# Fitting a nanobody to a Leuconostoc phosphoglycerate kinase

A binder at this site has to cover greasy aromatic rings that lie among acidic side chains and exposed loop backbone. Burying the rings is favorable, but their polar neighbors give up water at a cost. The target is a phosphoglycerate kinase from Leuconostoc, possibly just one domain of it.

Target sequence: MGLDMYLQTENKQTGKEVIIHSWRKANQIRDWFVRRFNLDPDDQLKIAITRDDLDALTSDIEKVLASHALALELLPTASGFFFGSTDYDGCYFEELRDTRNFLKKEFAYNSDIEHLYYTEWW

Starting nanobody: EVQLVESGGGLVQPGRSLTLSCAASGFLVNRIEMGWYRQAPGKQRELVAAIHNRRTIYADSVKGRFTISRDNAKNSIYLQMNSLRPEDTALYYCAAHSRKEKRQYWGQGTQVTVSS

Here is the predicted structure of the unmutated complex.
């Protein structure tokens, strides 16, 4: 068990919440949200976010993928008993590539998103 | 000031049970990841169990025998240790991991010795 993270939306017609992306133990992605919204990192997070927020995340991810030396500065890892590895290794960068691919390819053309949230359990 | 005070250690025979307690002050145990570590002589300190909200994790070596729990009213966590084995002999530490403070807090430890 560990840090489970979700990007989700609410359908205004039905009120139903739909998970559109998930991460597990992607602690660098979580830490980005903590820093961007100036949140208490020890809280369980539920954050209303916008497409601009995700564009900013995409920009930081792309900078790190273009130059791995920027990882510590732009997307530092976050530790915890439930948060997984803090190593800047192949798994760390593969998580960034998966997230970028979702944001640029699958999410970018989904026009029906009205209420966008980041949520987590840990 | 953050403090963690462990108690409940001792000398027990194999197969017996012990309950360790950790009383916390300076923060609320229901807001912070809490856990138990142990260190045997000549070994690295290892995580035994951790608790946060409704989730727990256990080291493989203790699954099914040890149970971590939390009492918010007493601001304490516990480790119920059943079916104790000689290899469970170690100094047991309570730990709290604060991301806000960027620190891991430790108690002084309580000794558990399992011997015939």
């Amino acid at each position: 068990m560990g840090l489970d993270m979700y990007l989700q939306t609410e359908n205004k017609q039905t009120g139903k919440e739909v998970i559109i992306h998930s991460w597990r133990k992607a602690n660098q992605i979580r830490d980005w949200f903590v820093r961007r919204f100036n949140l208490d990192p020890d809280d369980q997070l539920k954050i209303a976010i916008t497409r601009d927020d995700l564009d900013a995340l995409t920009s930081d991810i792309e900078k790190v993928l273009a130059s791995h030396a920027l990882a510590l500065e732009l997307l530092p890892t976050a530790s915890g008993f439930f948060f997984g590895s803090t190593d800047y290794d192949g798994c760390y960068f593969e998580e960034l590539r998966d997230t970028r691919n979702f944001l640029k390819k699958e999410f970018a053309y989904n026009s029906d998103i009205e209420h966008l949230y980041y949520t987590e359990w840990w | 000031e953050v403090q963690l005070v462990e108690s409940g250690g001792g000398l027990v025979q194999p197969g017996r049970s012990l309950t360790l307690s950790c009383a916390a002050s300076g923060f609320l145990v229901n807001r912070i990841e809490m856990g138990w570590y142990r260190q045997a002589p000549g070994k690295q300190r290892e995580l035994v169990a951790a608790i946060h909200n409704r989730r727990t994790i256990y080291a493989d070596s203790v699954k099914g025998r040890f149970t971590i729990s939390r009492d918010n009213a007493k601001n304490s966590i516990y480790l119920q240790m059943n079916s104790l084995r000689p290899e469970d002999t170690a100094l047991y530490y309570c730990a709290a991991h604060s991301r806000k403070e960027k620190r891991q807090y430790w108690g002084q430890g309580t000794q558990v010795t399992v011997s015939s």

All structures and binding outcomes here are computed predictions, with no measurements behind them. Numbering runs sequentially along each chain and follows no antibody scheme. Every substitution is made in the binder and compared with the parent, the best design so far.

## The binding loops around the target's aromatic patch

Glu33 in CDR1 lies against target Gly80, Phe81, Phe82 and Trp122, hydrogen bonding to the backbone of the phenylalanines. Would the Glu33 to Thr variant be expected to outcompete the parent?

No, it is predicted to lose badly. The complex cannot be modelled reliably, but threonine is probably too short to reach that backbone.

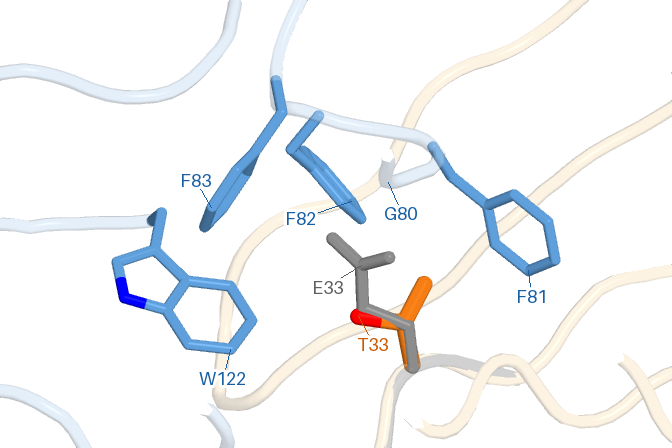
Glu33 to Thr, laid onto the parent's pose, with the old side chain gray, the new one orange, and target Gly80, Phe81, Phe82 and Trp122 blue. Here and below, any dashes link polar atoms that lie close in one sampled model; only those that persist from model to model count as bonds in the text.

Ala50 in CDR2 rests against target Phe81 and Phe82. Would changing Ala50 to Lys loosen the modelled grip?

Yes, the predicted grip loosens greatly. No dependable binding arrangement emerges. A long, charged side chain presumably fits poorly where a methyl group meets aromatic rings.

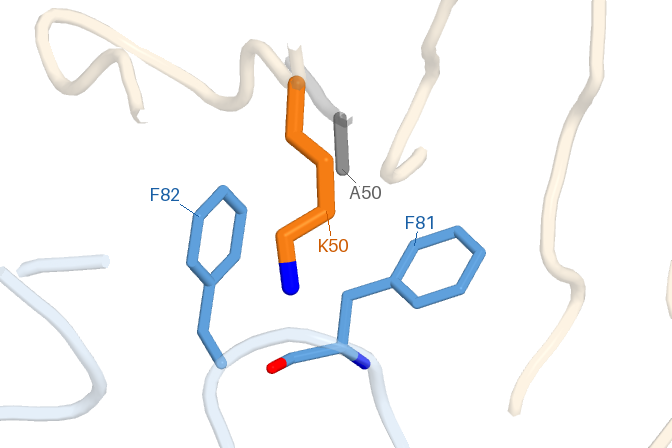
Ala50 to Lys, beside target Phe81 and Phe82.

Binder Glu33 bonds to the backbone of target Phe81 and Phe82. How does Glu33 to Arg stack up against the parent?

It falls far behind in predicted binding, and its placement is uncertain. Arginine's side chain donates hydrogen bonds, so it probably cannot replace a carboxylate that accepts them from backbone NH groups.

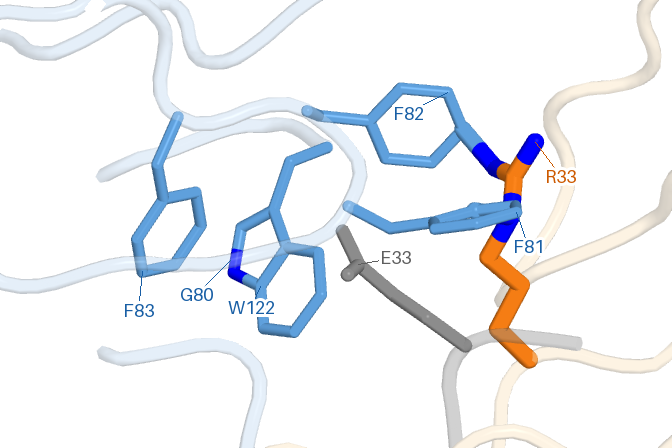
Glu33 to Arg, with target Phe81, Phe82 and Trp122.

His97 in CDR3 lies along target Ser79, Gly80 and Phe81, hydrogen bonding to the serine's side chain and backbone. True or false: His97 to Leu would boost computed affinity?

False; predicted affinity drops sharply. The new contacts are unresolved, but leucine's side chain cannot form hydrogen bonds, which suggests that packing alone is insufficient here.

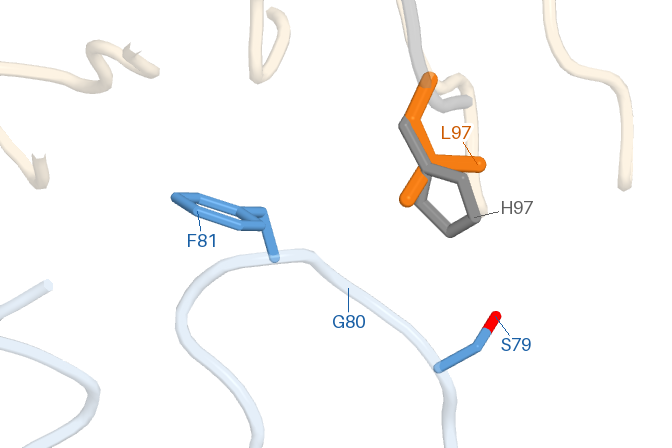
His97 to Leu, with target Ser79, Gly80 and Phe81.

Gly35 in CDR1 only grazes target Phe81. Would Gly35 to Pro be expected to outcompete the parent?

No, it is predicted to lose, and it finds no settled position on the target. So slight a contact explains little; proline may instead distort the binder's backbone.

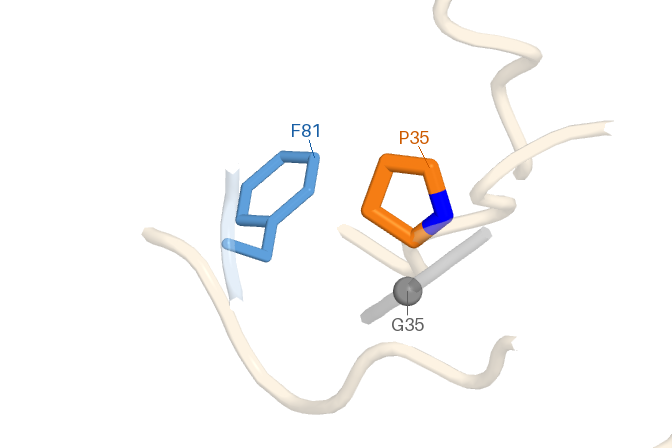
Gly35 to Pro, near target Phe81.

Besides bonding to backbone, binder Glu33 touches the aromatic target residues Phe81, Phe82 and Trp122. Would Glu33 to Phe weaken the modelled grip?

Yes, the predicted grip is far weaker, with no trustworthy structure to inspect. Any packing from an extra ring seems unable to repay the lost hydrogen bonds.

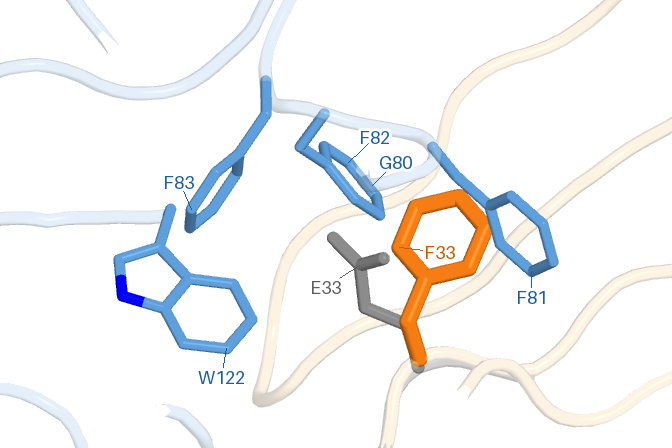
Glu33 to Phe, laid onto the parent's pose, with target Phe81, Phe82 and Trp122.

Arg55 in CDR2 forms a salt bridge with target Asp4, bonds to the backbone of target Gly2, and leans on target Phe82, Trp121 and Trp122. How does Arg55 to Glu compare with the parent?

Predicted binding is roughly level, so the parent stays. Glutamate loses the links to target Gly2 and Asp4, but keeps the aromatic packing and hydrogen bonds to target Trp121. Packing may matter more here than charge.

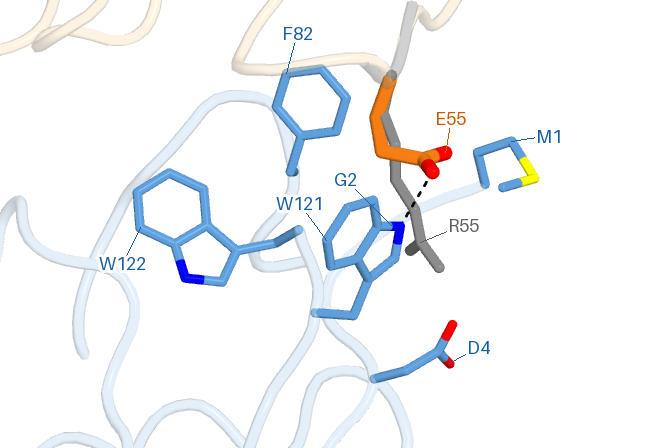
Arg55 to Glu, with target Gly2, Asp4, Phe82, Trp121 and Trp122.

Binder Glu33 reaches the backbone of the target's phenylalanine loop. True or false: Glu33 to Ser would raise computed affinity?

False; predicted affinity falls steeply, and the binding geometry is unclear. With small polar, cationic and aromatic replacements all faring poorly, this position probably needs glutamate's combination of reach and hydrogen bond acceptors.

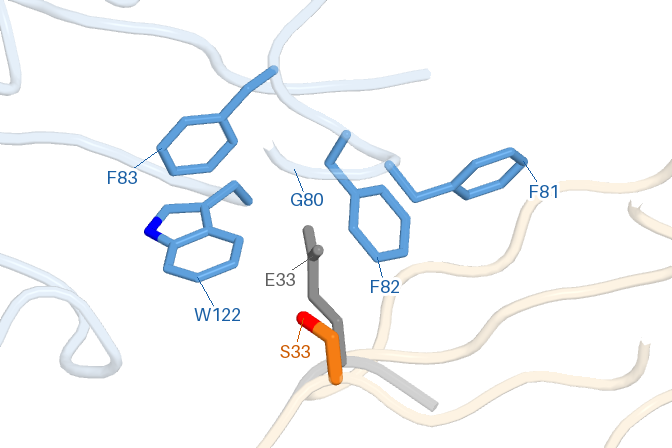
Glu33 to Ser, with target Gly80, Phe81 and Phe82.

## Histidines and arginine in CDR2 and CDR3

Binder His97 hydrogen bonds to target Ser79. Would His97 to Tyr be expected to beat the parent?

No, it is predicted to bind less well, though the loss is milder than with leucine. Its contacts cannot be assigned. A ring with a polar group may partly imitate histidine while misplacing the hydrogen bonds.

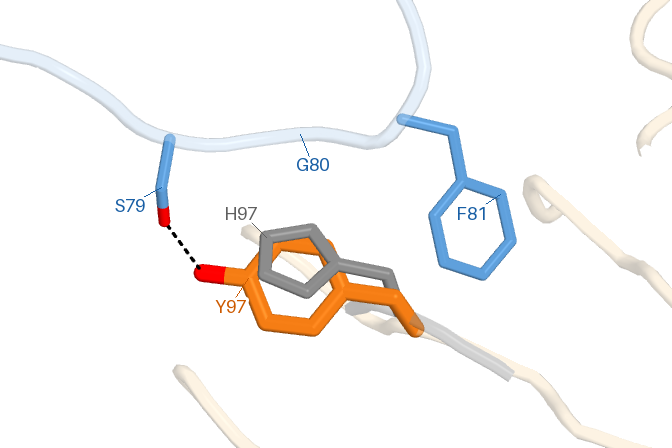
His97 to Tyr, with target Ser79, Gly80 and Phe81.

His52 in CDR2 touches target Phe82 and Trp122 and bonds to the latter's backbone. Would His52 to Trp loosen the modelled hold?

Yes, the predicted hold is much looser. No reliable complex results, but the larger indole may crowd this spot and disrupt the backbone bond.

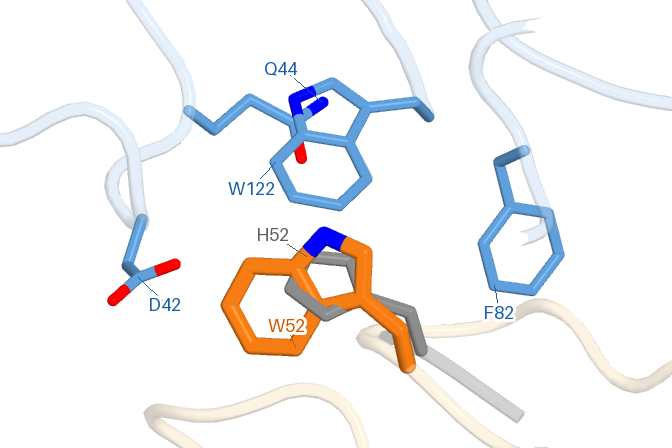
His52 to Trp, with target Asp42, Gln44, Phe82 and Trp122.

Arg99 in CDR3 contacts target Pro41, Phe83 and Trp122 and bonds to the backbone of target Ser79. It holds target Asp42 through a salt bridge and its own backbone, but sits near the positive target Arg30. How does Arg99 to Trp stack up?

It lands far behind the parent in predicted binding. Its position is poorly defined; a rigid ring may not fit where flexible arginine does.

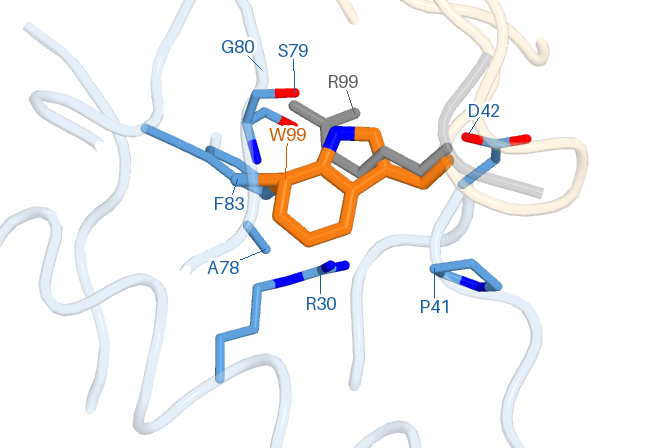
Arg99 to Trp, with target Arg30, Pro41, Asp42 and Phe83.

Binder Arg99 pairs with target Asp42 while touching target Phe83. True or false: Arg99 to Tyr would improve computed affinity?

False; predicted affinity is much lower. Again there is no firm structure, and the bulk of a stiff ring is a plausible cause.

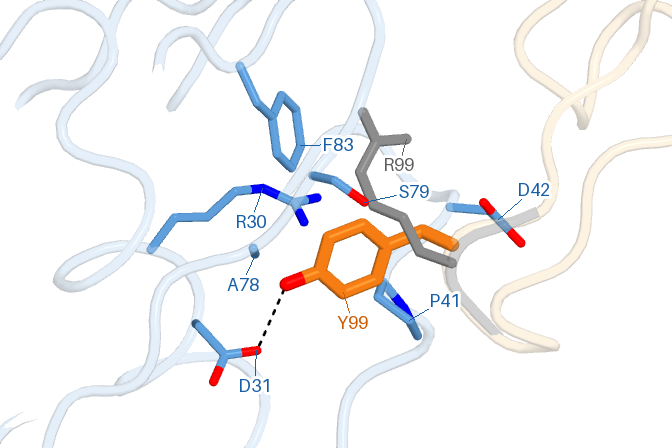
Arg99 to Tyr, with target Arg30, Pro41, Asp42 and Phe83.

## The target's acidic loop and its surroundings

Arg31 in CDR1 forms a salt bridge with target Asp43. Would Arg31 to Lys be expected to outcompete the parent?

Yes, it is predicted to bind better and becomes the parent. Lysine pairs with target Asp40 as well as Asp43, perhaps because its compact charged tip settles between them.

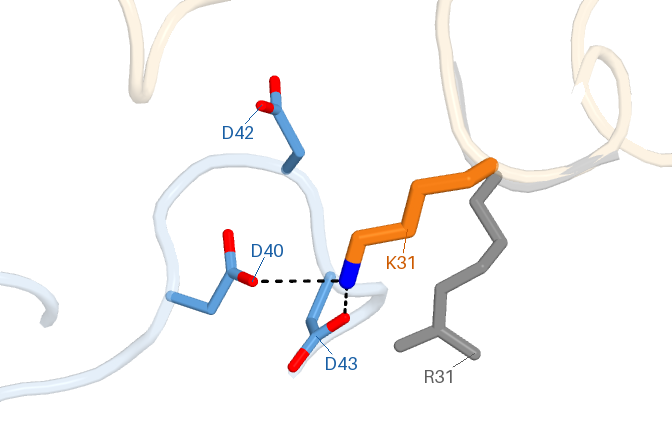
Arg31 to Lys, with target Asp40, Asp42 and Asp43.

Asn53 in CDR2 merely brushes target Gln44 and Trp122. Would Asn53 to Ser slacken the new parent's modelled grip?

Yes, the predicted grip loosens, so asparagine stays. Serine makes the same faint contacts, while binder Ile57 loses its packing against target Phe81. These small differences do not clearly explain the result.

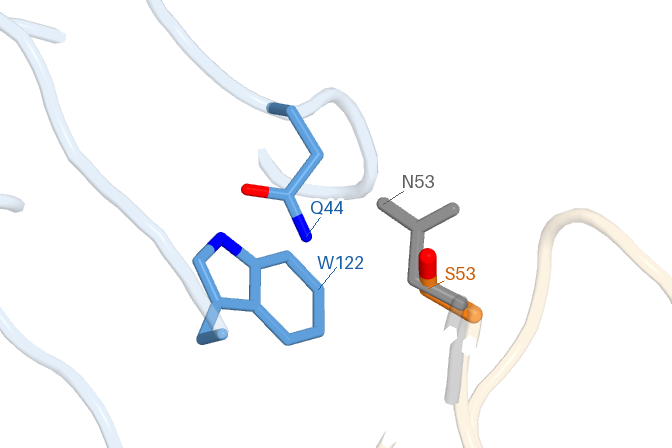
Asn53 to Ser, near target Gln44 and Trp122.

Binder His97 bonds to target Ser79 and covers target Gly80 and Phe81. Where does His97 to Gly stand against the parent?

It trails far behind in predicted binding and cannot be placed with confidence. Removing the side chain presumably sacrifices packing and hydrogen bonding together.

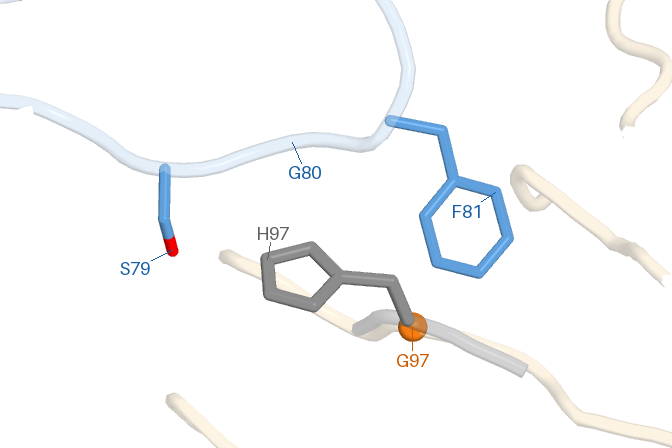
His97 to Gly, with target Ser79, Gly80 and Phe81.

Binder Arg99 packs widely and pairs with target Asp42, close to target Arg30. True or false: Arg99 to Gly would boost computed affinity?

True; predicted affinity rises, and Gly99 joins Lys31 in the parent. Glycine keeps only its backbone bond to target Asp42. Binder His52 gains a bond to that aspartate's backbone, while binder Lys31 loses its salt bridges and binder Ile57 leaves target Phe81. Relief of charge repulsion may help, but tryptophan and tyrosine also remove the charge, so glycine's small size or flexibility probably matters too.

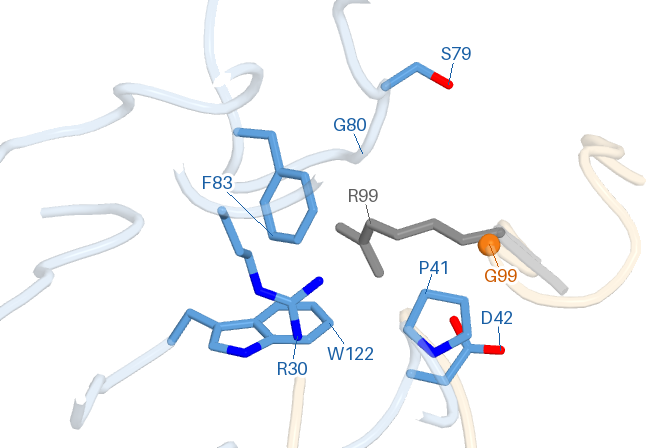
Arg99 to Gly, with target Arg30, Pro41, Asp42 and Phe83.

## Around the target's tryptophans and phenylalanines

Binder His52 now bonds to the backbone of target Asp42 and Trp122, and lies against target Gln44, Phe82 and Trp122. Would His52 to Met be expected to outcompete the parent?

No, it is predicted to lose heavily. Methionine still touches target Phe82 and Trp122 but makes no hydrogen bonds. Together with the tryptophan result, this suggests a need for a compact, polar ring.

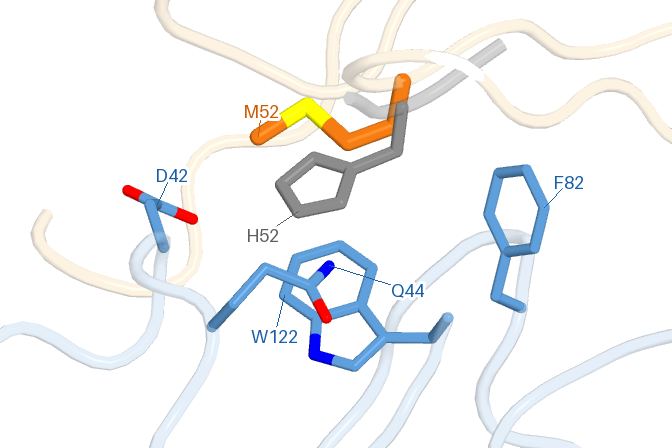
His52 to Met, with target Asp42, Gln44, Phe82 and Trp122.

In this parent, binder Arg55 pairs with target Asp4 and contacts target Met1, Phe82, Trp121 and Trp122. Would Arg55 to Tyr loosen the modelled grip?

No, the predicted grip tightens, and Tyr55 is carried forward. Tyrosine keeps only the aromatic partners. Binder Asn53 gains a hydrogen bond to target Gln44, and binder Ala50 loses contact with target Phe82. Ring against ring packing likely outweighs a salt bridge that the glutamate trial already suggests is dispensable.

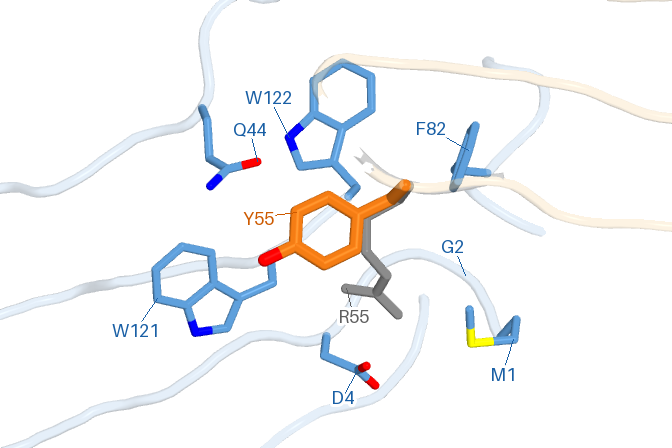
Arg55 to Tyr, with target Asp4, Phe82, Trp121 and Trp122.

Ala95 in CDR3 makes only glancing contact with target Phe81. How does Ala95 to Asp measure up to the parent?

It comes far behind in predicted binding, so alanine stays. No credible bound structure emerges. A carboxylate may be costly to bury near the ring, or may unsettle the base of CDR3.

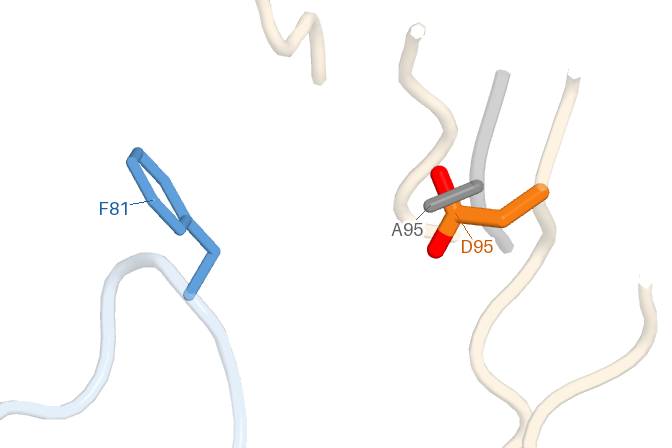
Ala95 to Asp, near target Phe81.

## The whole interface

The best design overall carries Arg31 to Lys, Arg55 to Tyr and Arg99 to Gly. It is predicted to bind far better than the starting nanobody, with a confidently modelled interface.

Final sequence: EVQLVESGGGLVQPGRSLTLSCAASGFLVNKIEMGWYRQAPGKQRELVAAIHNRYTIYADSVKGRFTISRDNAKNSIYLQMNSLRPEDTALYYCAAHSGKEKRQYWGQGTQVTVSS

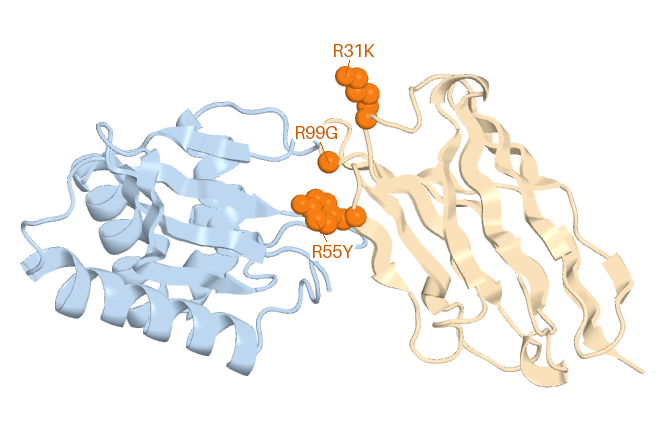
The final complex, with the target pale blue, the binder pale orange and side chains that differ from the start as orange spheres.

The predictions favor a core of polar binder residues that hydrogen bond to the target's backbone: Glu33 for target Phe81 and Phe82, His52 for target Asp42 and Trp122, and His97 for target Ser79. Every replacement tried at these positions lowers predicted binding. Around them, binder Tyr37, Ala50 and Gln104 cover target Phe81, while binder Ser98, Gly99 and Lys100 hydrogen bond to target Asp42.

They also favor an aromatic ring at binder position 55, glycine at 99 and asparagine over serine at 53. Lysine at 31 improves predicted binding when introduced, but its salt bridges are absent from the final model, so its lasting contribution is uncertain.

The predictions argue against charges in place of binder Ala50 or Ala95, proline at 35, and bulky rings at 33, 52 or 99. On this target, salt bridges appear negotiable, whereas the core hydrogen bonds to backbone are the contacts to preserve.